# Design review: an antibody Fv against ThiS

The surface under review combines β-strands with neighbouring loops and a C-terminal tail ending in two glycines. It belongs to the thiamine biosynthesis protein ThiS from Pseudomonadota.

Target sequence: MISVNGKNLEPDNYALTAVMAVGGIDPGARGIAVALNDTVVPRGRWADTILSPGDRVEIVKVLQGG

Starting Fv: VH: QVQLVQSGAEVKKPGSSVKVSCKASGGSLRRSINSWVRQAPGQGLEWMGWILQKFEATNYAQKFQGRVIITADESSNTAYMELNSLKSEDTAVYYCAKGPEIDYDSFDYNASGALEIWGQGTMVTVSS VL: DIVLTQTPLSLPVSLGDQASISCRSSQSLLDSDGDTYLHWYLQKPGQSPKLLIYKASNRASGVPDRFSGSGSGTDFTLKISRVEAEDLGVYFCSQTNGDSPRTFGAGTKLELK

A model of the two together, with the target as the first chain:
Amino acid sequence: MISVNGKNLEPDNYALTAVMAVGGIDPGARGIAVALNDTVVPRGRWADTILSPGDRVEIVKVLQGG
Amino acid sequence: QVQLVQSGAEVKKPGSSVKVSCKASGGSLRRSINSWVRQAPGQGLEWMGWILQKFEATNYAQKFQGRVIITADESSNTAYMELNSLKSEDTAVYYCAKGPEIDYDSFDYNASGALEIWGQGTMVTVSS
Amino acid sequence: DIVLTQTPLSLPVSLGDQASISCRSSQSLLDSDGDTYLHWYLQKPGQSPKLLIYKASNRASGVPDRFSGSGSGTDFTLKISRVEAEDLGVYFCSQTNGDSPRTFGAGTKLELK
Repeated sequence: MISVNGKNLEPDNYALTAVMAVGGIDPGARGIAVALNDTVVPRGRWADTILSPGDRVEIVKVLQGG
Repeated sequence: QVQLVQSGAEVKKPGSSVKVSCKASGGSLRRSINSWVRQAPGQGLEWMGWILQKFEATNYAQKFQGRVIITADESSNTAYMELNSLKSEDTAVYYCAKGPEIDYDSFDYNASGALEIWGQGTMVTVSS
Repeated sequence: DIVLTQTPLSLPVSLGDQASISCRSSQSLLDSDGDTYLHWYLQKPGQSPKLLIYKASNRASGVPDRFSGSGSGTDFTLKISRVEAEDLGVYFCSQTNGDSPRTFGAGTKLELK
């Protein structure tokens, strides 16, 4: 079980991008920022990030012009 | 209810730096975009960059890349904009502004990008 | 960068007139999430800008209903149904499309005839 934006999720696939997709977030969409356990995950690391049970993921849409 | 109060006017020489503060009260800066916009005398608005402190995310307009540093200090609820290598064309009023706090329930946290609250502005004059 | 072109640059009015200000974007401001990221600000003389309209048509808190925004894609309009003295100043459109840096239109000065 992991937490995404404060909601519990039991993923079939613990890859960060798979969890984002289940949460309705397109990993290819622009203006997305991700934190894992209060640590920022840069976009270049998303494809290589595998979550563990108990992880907290926070995902926000951050537009370029803020 | 939320207010942004900026530091006072500054007169600077070319080649120097300025650091403008923007203190929030009535709400936290940590979970919202803090943006910096300047306005040269008689001119329009020019975006400089933003910070979202919770995600350690910054973004700078290309024109200012390498000269601007935007930071925030959570303990004092204050954001800072530092502009280096000042030139006479940097004479302007510098505004800090903030967007809405992030709402995680909808995944549409910074949905508008609109700047809801603006500081009073800080006049920076660059002259020899 | 996305260029926002405002027309007119100066709009002389009498109090009580209807006013209409145009903002045209060099690219569509419709995001993949279905929202349109075009905003309107008013800067009264000697003051900071203040948000009027966000996402093309939504009035910000405390903004009177005589202000309305419309448009989609590249063409946007701000209307004031009956101009009051407190509405005078410079109106800026701004975009926050996720693919481009934030930009502002050059402004439209609403002033008395």

All structures and outcomes here are computed predictions, with no assay behind them. Numbering is sequential along each chain. Each trial is compared with the parent sequence, the best design so far.

## The binding loops

Trial 1 makes the heavy-chain swaps p.Phe55Arg in CDR-H2 and p.Asp105Glu and p.Tyr109Ile in CDR-H3. The starting Fv has no reliable placement, so the old contacts are unknown. When these swaps are introduced, predicted binding declines. The pose remains uncertain and offers no explanation.

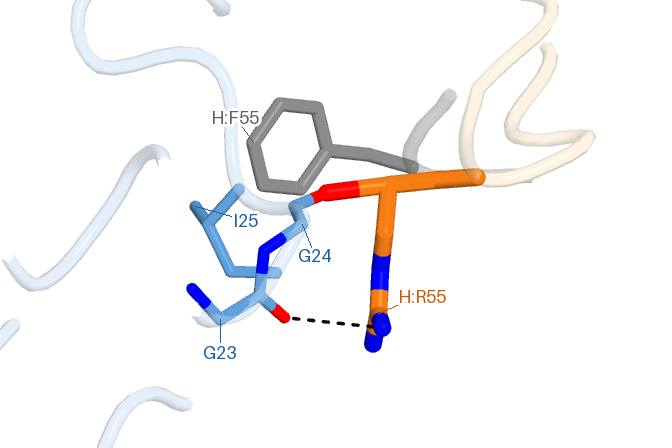
Heavy-chain p.Phe55Arg near target Gly23, Gly24 and Ile25, with the old binder overlaid on the new pose (old side chain gray, new orange, target blue). In every panel, a dashed line is a polar contact in that particular model; only those that persist from model to model count as bonds in the text.

Trial 2 combines heavy-chain p.Ser35Asp (CDR-H1) and p.Asn110Glu (CDR-H3) with light-chain p.Tyr37Val (CDR-L1), again without known contacts. This variant is predicted to bind more loosely. It too lacks a trustworthy pose, leaving the cause open.

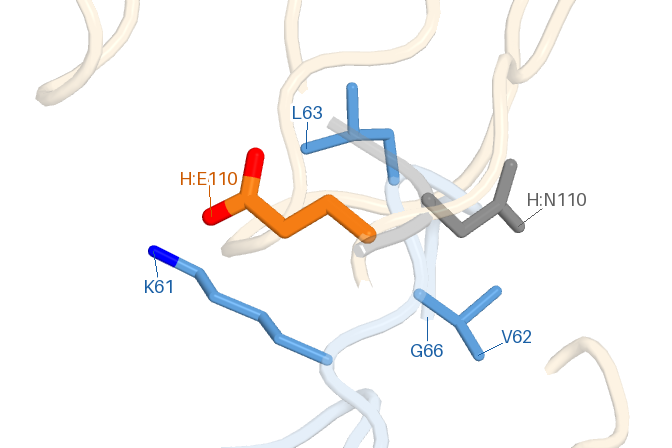
Heavy-chain p.Asn110Glu with target Lys61, Val62, Leu63 and Gly66.

Trial 3 applies heavy-chain p.Lys54Leu (CDR-H2) and p.Asn110Thr to the same unplaced Fv. Following these swaps, modelled binding is stronger, and both carry forward. A credible pose emerges, with Leu54 against target Glu58 and Thr110 grazing target Lys61. Less polar side chains may sit more easily along this strand, though neither swap is tested alone.

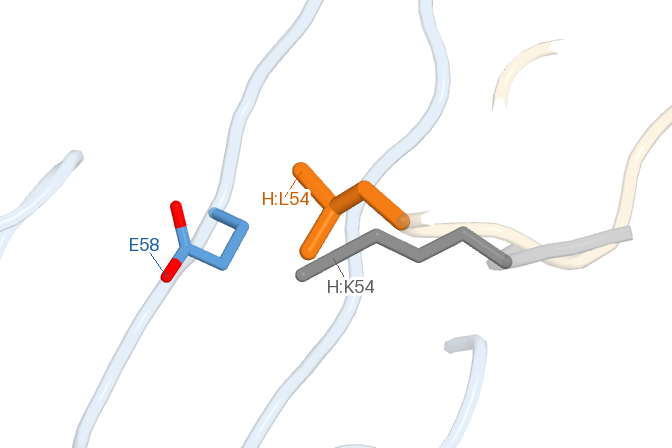
Heavy-chain p.Lys54Leu with target Glu58.

## The tail and the adjoining strands

Trial 4 makes light-chain p.Thr96Val in CDR-L3, where threonine just brushes target Leu63 and Gly65. With this swap, predicted binding improves, and it joins the parent sequence. Valine packs against both residues, although heavy-chain Phe107 loses target Val4 and Gly23, and heavy-chain Tyr109 loses target Ile32. Exchanging a hydroxyl for a methyl keeps the shape and probably suits the nonpolar tail.

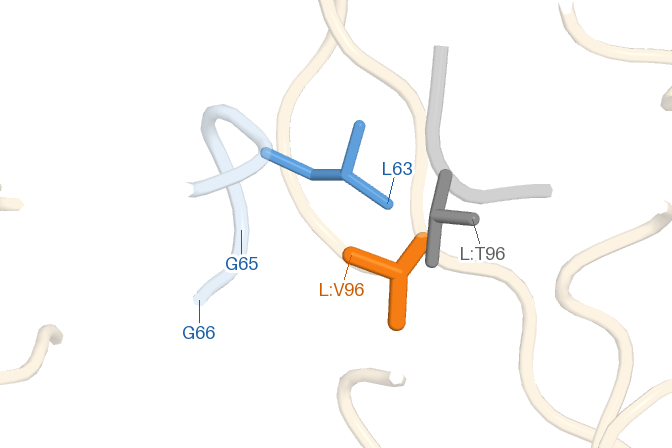
Light-chain p.Thr96Val with target Leu63, Gly65 and Gly66.

Trial 5 combines heavy-chain p.Phe55Leu with light-chain p.Ser32Asp (CDR-L1) and p.Asp99Phe (CDR-L3). Phe55 covers target Ala33, Val34, Ala35 and Val60, Ser32 has no stable partner, and Asp99 forms a salt bridge with target Arg30. The prediction is impaired binding. Leu55 reaches only target Ala33 and Val40, Phe99 merely rests against Arg30, and Asp32 forms salt bridges with target Arg30 and Lys61. Those new bridges may not repay the lost aromatic cover and original charge pair.

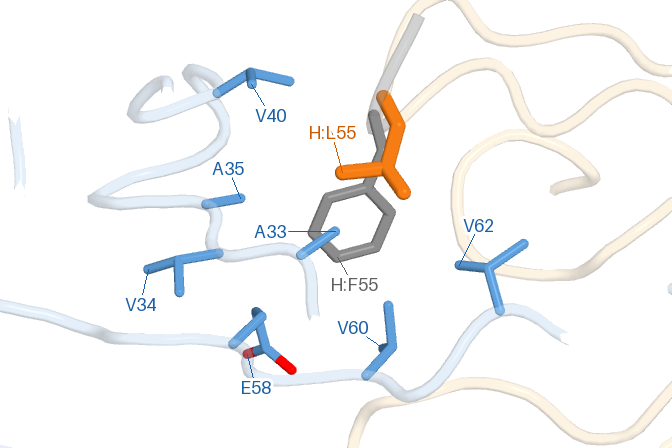
Heavy-chain p.Phe55Leu with target Ala33, Val34, Ala35, Val40, Glu58, Val60 and Val62.

Trial 6 makes heavy-chain p.Asp105Ser and p.Thr110Val with light-chain p.Arg102Leu (CDR-L3). Asp105 skims target Lys7, Thr110 lies against target Lys61, and Arg102 packs on target Gly65 and hydrogen-bonds to its backbone. When these are introduced, computed binding declines. Ser105 lightly touches target Asn5 and Lys7, Val110 adds target Leu63, and Leu102 keeps the packing without the hydrogen bond. That missing bond is a plausible cost, though not isolated here.

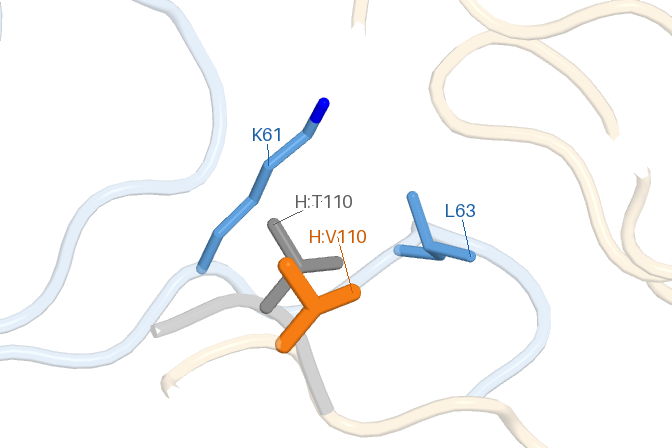
Heavy-chain p.Thr110Val with target Lys61 and Leu63.

## The strand leading into the tail

Trial 7 makes heavy-chain p.Tyr109Asn. Tyrosine contacts target Ile25 and Lys61, and its backbone hydrogen-bonds to that of Lys61. The variant is expected to bind more loosely. Asparagine keeps the backbone pairing and bonds to the backbone of target Ile59, but loses the packing. Nonpolar bulk seems more valuable here than an extra polar contact.

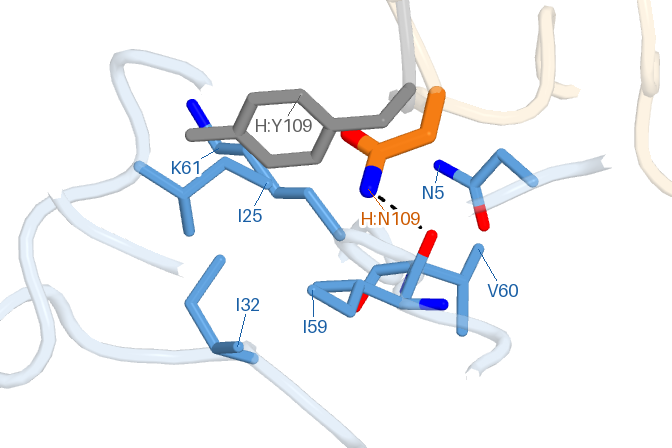
Heavy-chain p.Tyr109Asn with target Asn5, Ile25, Ile32, Ile59, Val60 and Lys61.

Trial 8 joins heavy-chain p.Ala111Leu (CDR-H3) to light-chain p.Asn97Thr and p.Gly98Glu (CDR-L3). Ala111 pairs backbones with target Lys61, Asn97 has no lasting contact, and Gly98 grazes target Arg30, Leu63 and Gln64. Following these swaps, predicted binding is far stronger, and all three carry forward.

Leu111 keeps its pairing and packs against target Val60. Thr97 pairs backbones with Gln64, while Glu98 lies along Lys61 and forms salt bridges with it and Arg30. Nearby, heavy-chain Tyr109 regains target Ile32, heavy-chain Ile102 meets target Glu58, and light-chain Ser32 hydrogen-bonds to Lys61. Packing, backbone pairing and complementary charge probably all help, but their shares cannot be separated.

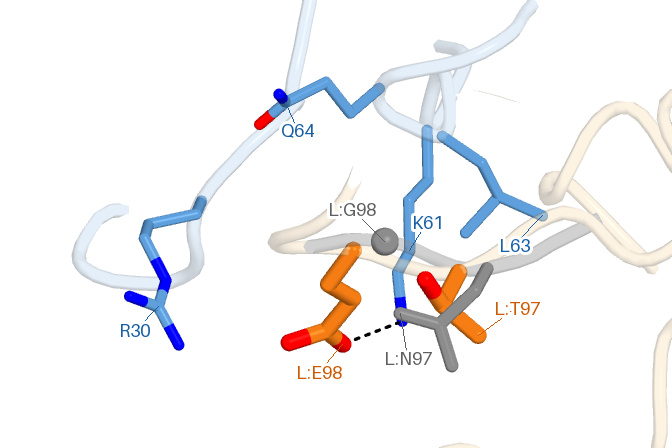
Light-chain p.Gly98Glu and p.Asn97Thr with target Arg30, Lys61, Leu63 and Gln64.

Trial 9 makes heavy-chain p.Phe55Tyr, p.Tyr104Phe (CDR-H3) and p.Tyr109Trp. Phe55 covers target Ala33 to Ala35, Glu58 and Val60. Tyr104 touches target Asn5 and Gly6 and hydrogen-bonds to Lys7 and Glu58. Tyr109 contacts target Ile25, Ile32, Val60 and Lys61. With these swaps, modelled binding improves, and all enter the parent sequence.

Tyr55 keeps the nonpolar cover and hydrogen-bonds to the Glu58 backbone. Phe104 gives up its hydrogen bonds and packs on Asn5, Glu58 and Val60, while Trp109 retains the old contacts except Ile25. Heavy-chain Ile102 leaves Glu58, and the light-chain Asp99 backbone bonds to target Gln64. The rings may enclose Val60 better, though no single swap can take credit.

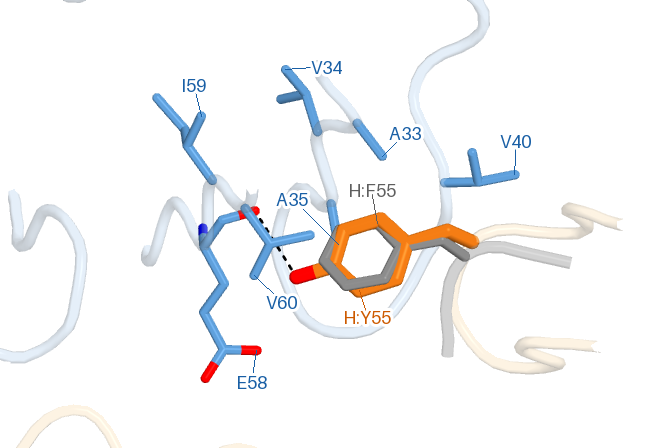
Heavy-chain p.Phe55Tyr with target Ala33, Val34, Ala35, Val40, Glu58, Ile59 and Val60.

## The terminal glycines and the interface rim

Trial 10 tests light-chain p.Arg102Leu alone, replacing the arginine bonded to the target Gly65 backbone. Binding is predicted to be impaired. Leucine still touches Gly65 but cannot donate that bond. Heavy-chain Tyr55 also loses its bond to target Glu58, and heavy-chain Phe104 and Trp109 lose target Val60 and Ile32 respectively. Arginine may anchor the tail and thereby steady the wider interface.

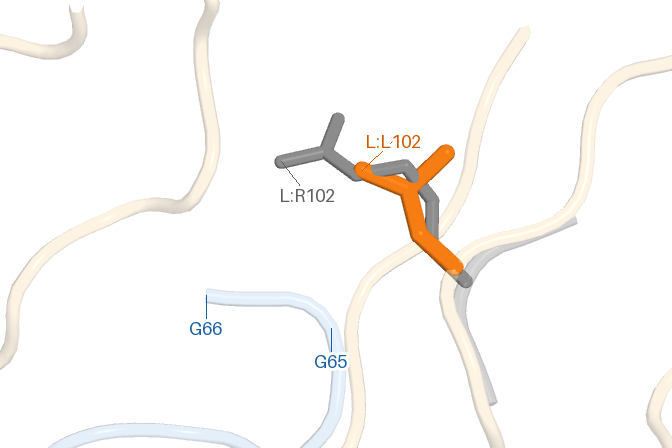
Light-chain p.Arg102Leu with target Gly65 and Gly66.

Trial 11 pairs light-chain p.Arg102Leu, at target Gly65, with heavy-chain p.Asn34Val at a CDR-H1 position lacking steady contact. When both are introduced, expected binding declines. Val34 finds no partner, the Gly65 bond disappears, and heavy-chain Phe104 and Trp109 leave target Val60. Losing arginine could suffice to explain this.

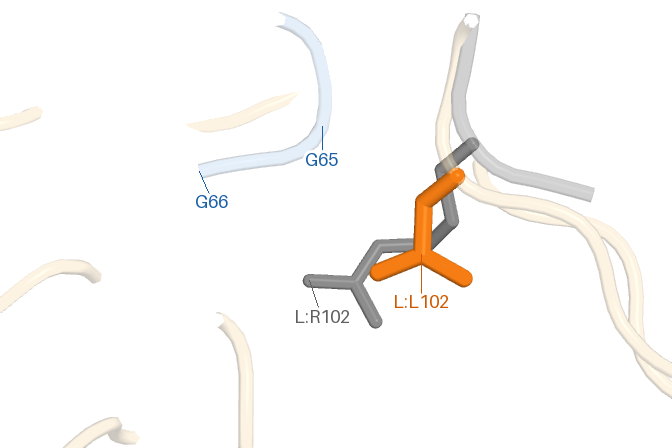
Light-chain p.Arg102Leu beside target Gly65 and Gly66.

Trial 12 makes heavy-chain p.Ala57Ile (CDR-H2) and p.Ser112Asp (CDR-H3), neither at a position in regular contact. This variant is modelled as binding more loosely. Ile57 only grazes target Ala33 and Val62, Asp112 stays unengaged, and light-chain Asp99 loses its backbone bond to target Gln64. These small changes do not clearly explain the result.

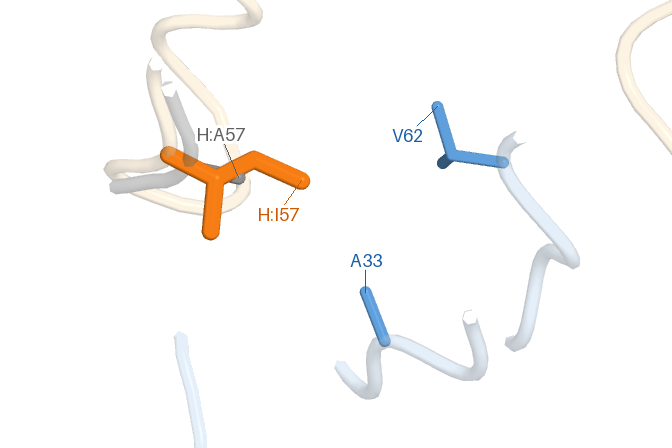
Heavy-chain p.Ala57Ile with target Ala33 and Val62.

Trial 13 combines heavy-chain p.Leu115Phe (CDR-H3) with light-chain p.Asp35Asn (CDR-L1) and p.Arg102Leu. Only Arg102 has a steady partner, target Gly65. Following these swaps, predicted binding is weaker. Phe115 and Asn35 gain no contacts, while the Gly65 bond and some aromatic packing on target Val60 and Ile32 go, again suggesting a lost anchor.

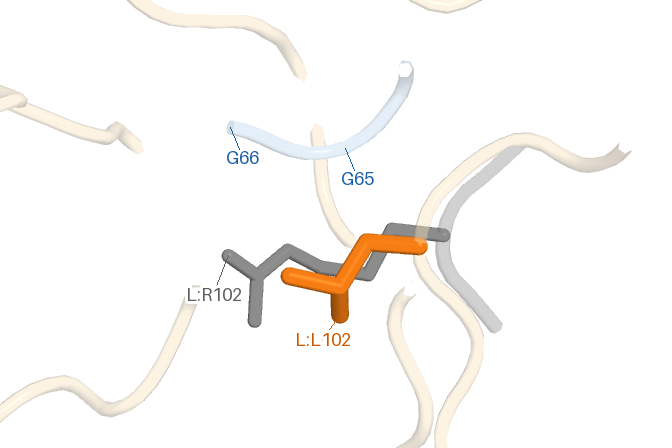
Light-chain p.Arg102Leu near target Gly65 and Gly66.

Trial 14 makes light-chain p.Arg102Ser at the contact with target Gly65. With this swap, computed binding weakens. Serine touches the glycine without bonding to it, and heavy-chain Phe104 again leaves target Val60. Since both leucine and serine fall short, the position probably needs reach as well as a hydrogen-bond donor.

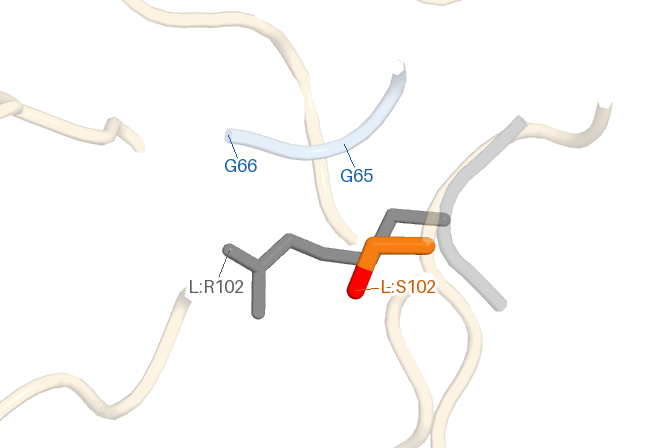
Light-chain p.Arg102Ser with target Gly65 and Gly66.

Trial 15 groups heavy-chain p.Ser112Asp with light-chain p.Asp35Asn and p.Arg102Leu, of which only Arg102 holds the target, at Gly65. The prediction is impaired binding. Asp112 and Asn35 remain unengaged, the Gly65 bond is lost, and heavy-chain Tyr55 and Phe104 lose contacts with target Glu58. The added swaps apparently cannot compensate for arginine.

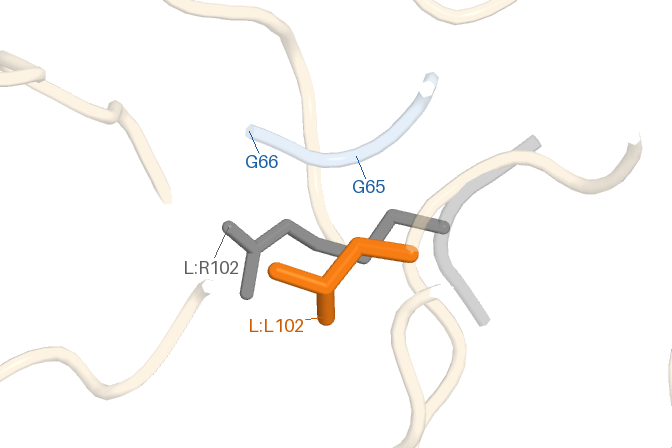
Light-chain p.Arg102Leu alongside target Gly65 and Gly66.

Trial 16 makes light-chain p.Asp99Asn, where the backbone hydrogen-bonds to target Gln64. When it is introduced, predicted binding holds about steady, and the parent sequence stays. Asparagine keeps the bond, which suggests that the charge matters little in this pose.

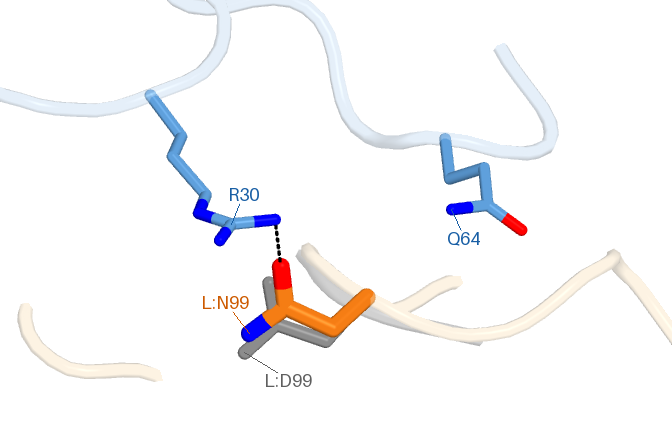
Light-chain p.Asp99Asn with target Arg30 and Gln64.

Trial 17 pairs heavy-chain p.Leu115Phe, at a position without steady contact, with light-chain p.Arg102Leu at target Gly65. The variant is expected to bind more loosely. Phe115 finds no partner. Heavy-chain Gly113 pairs backbones with target Gly66 and light-chain Glu98 bridges to target Arg30, but these apparently do not offset losing the Gly65 bond and some aromatic packing.

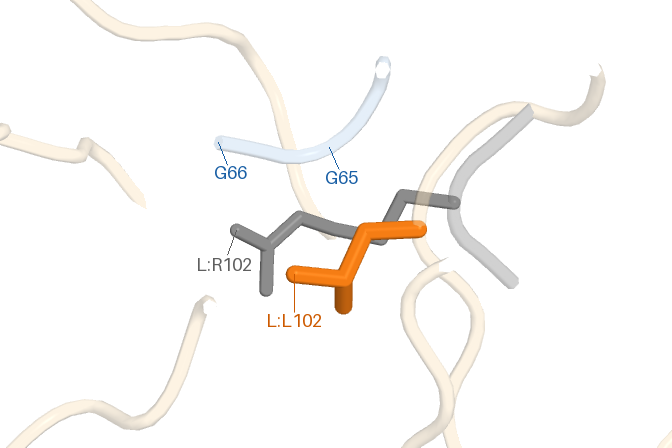
Light-chain p.Arg102Leu shown with target Gly65 and Gly66.

## The whole interface

The best design comes from trial 9, with a confident modelled interface and far stronger predicted binding than the start. It carries heavy-chain Leu54, Tyr55, Phe104, Trp109, Thr110 and Leu111, and light-chain Val96, Thr97 and Glu98.

Final Fv: VH: QVQLVQSGAEVKKPGSSVKVSCKASGGSLRRSINSWVRQAPGQGLEWMGWILQLYEATNYAQKFQGRVIITADESSNTAYMELNSLKSEDTAVYYCAKGPEIDFDSFDWTLSGALEIWGQGTMVTVSS VL: DIVLTQTPLSLPVSLGDQASISCRSSQSLLDSDGDTYLHWYLQKPGQSPKLLIYKASNRASGVPDRFSGSGSGTDFTLKISRVEAEDLGVYFCSQVTEDSPRTFGAGTKLELK

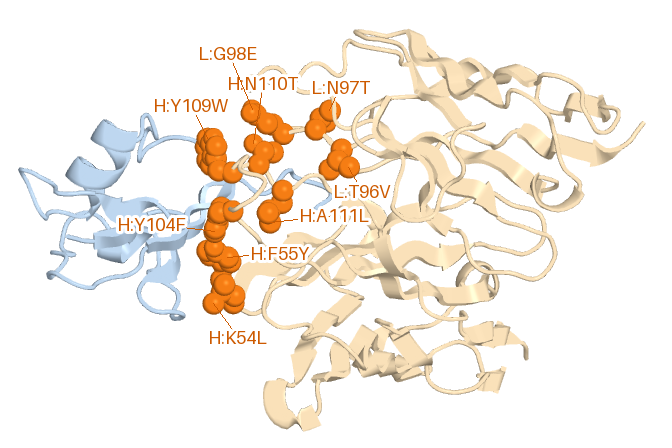
The final complex, target pale blue and binder pale orange, with side chains that differ from the start as orange spheres.

The predictions favor nonpolar cover over target Val60 and Ile32 to Ala35, supplied by aromatics at heavy-chain 55, 104 and 109 and leucine at heavy-chain 111. They also favor complementary charge: light-chain Asp31 and Glu98 meet target Lys61, and heavy-chain Arg31 meets target Asp38 and Glu58, although Asp31 and Arg31 are never varied.

Backbone pairing holds target Lys61 through heavy-chain 109 and 111, and target Gln64 through light-chain 97. The best-isolated preferences are at the tail: a small hydrophobe at light-chain 96 against target Leu63, and a long donor, arginine, at light-chain 102 for the target Gly65 backbone. The predictions argue against replacing that arginine with leucine or serine, or shrinking heavy-chain 109 to a small polar residue, and they show no rescue from swaps that never reach the target.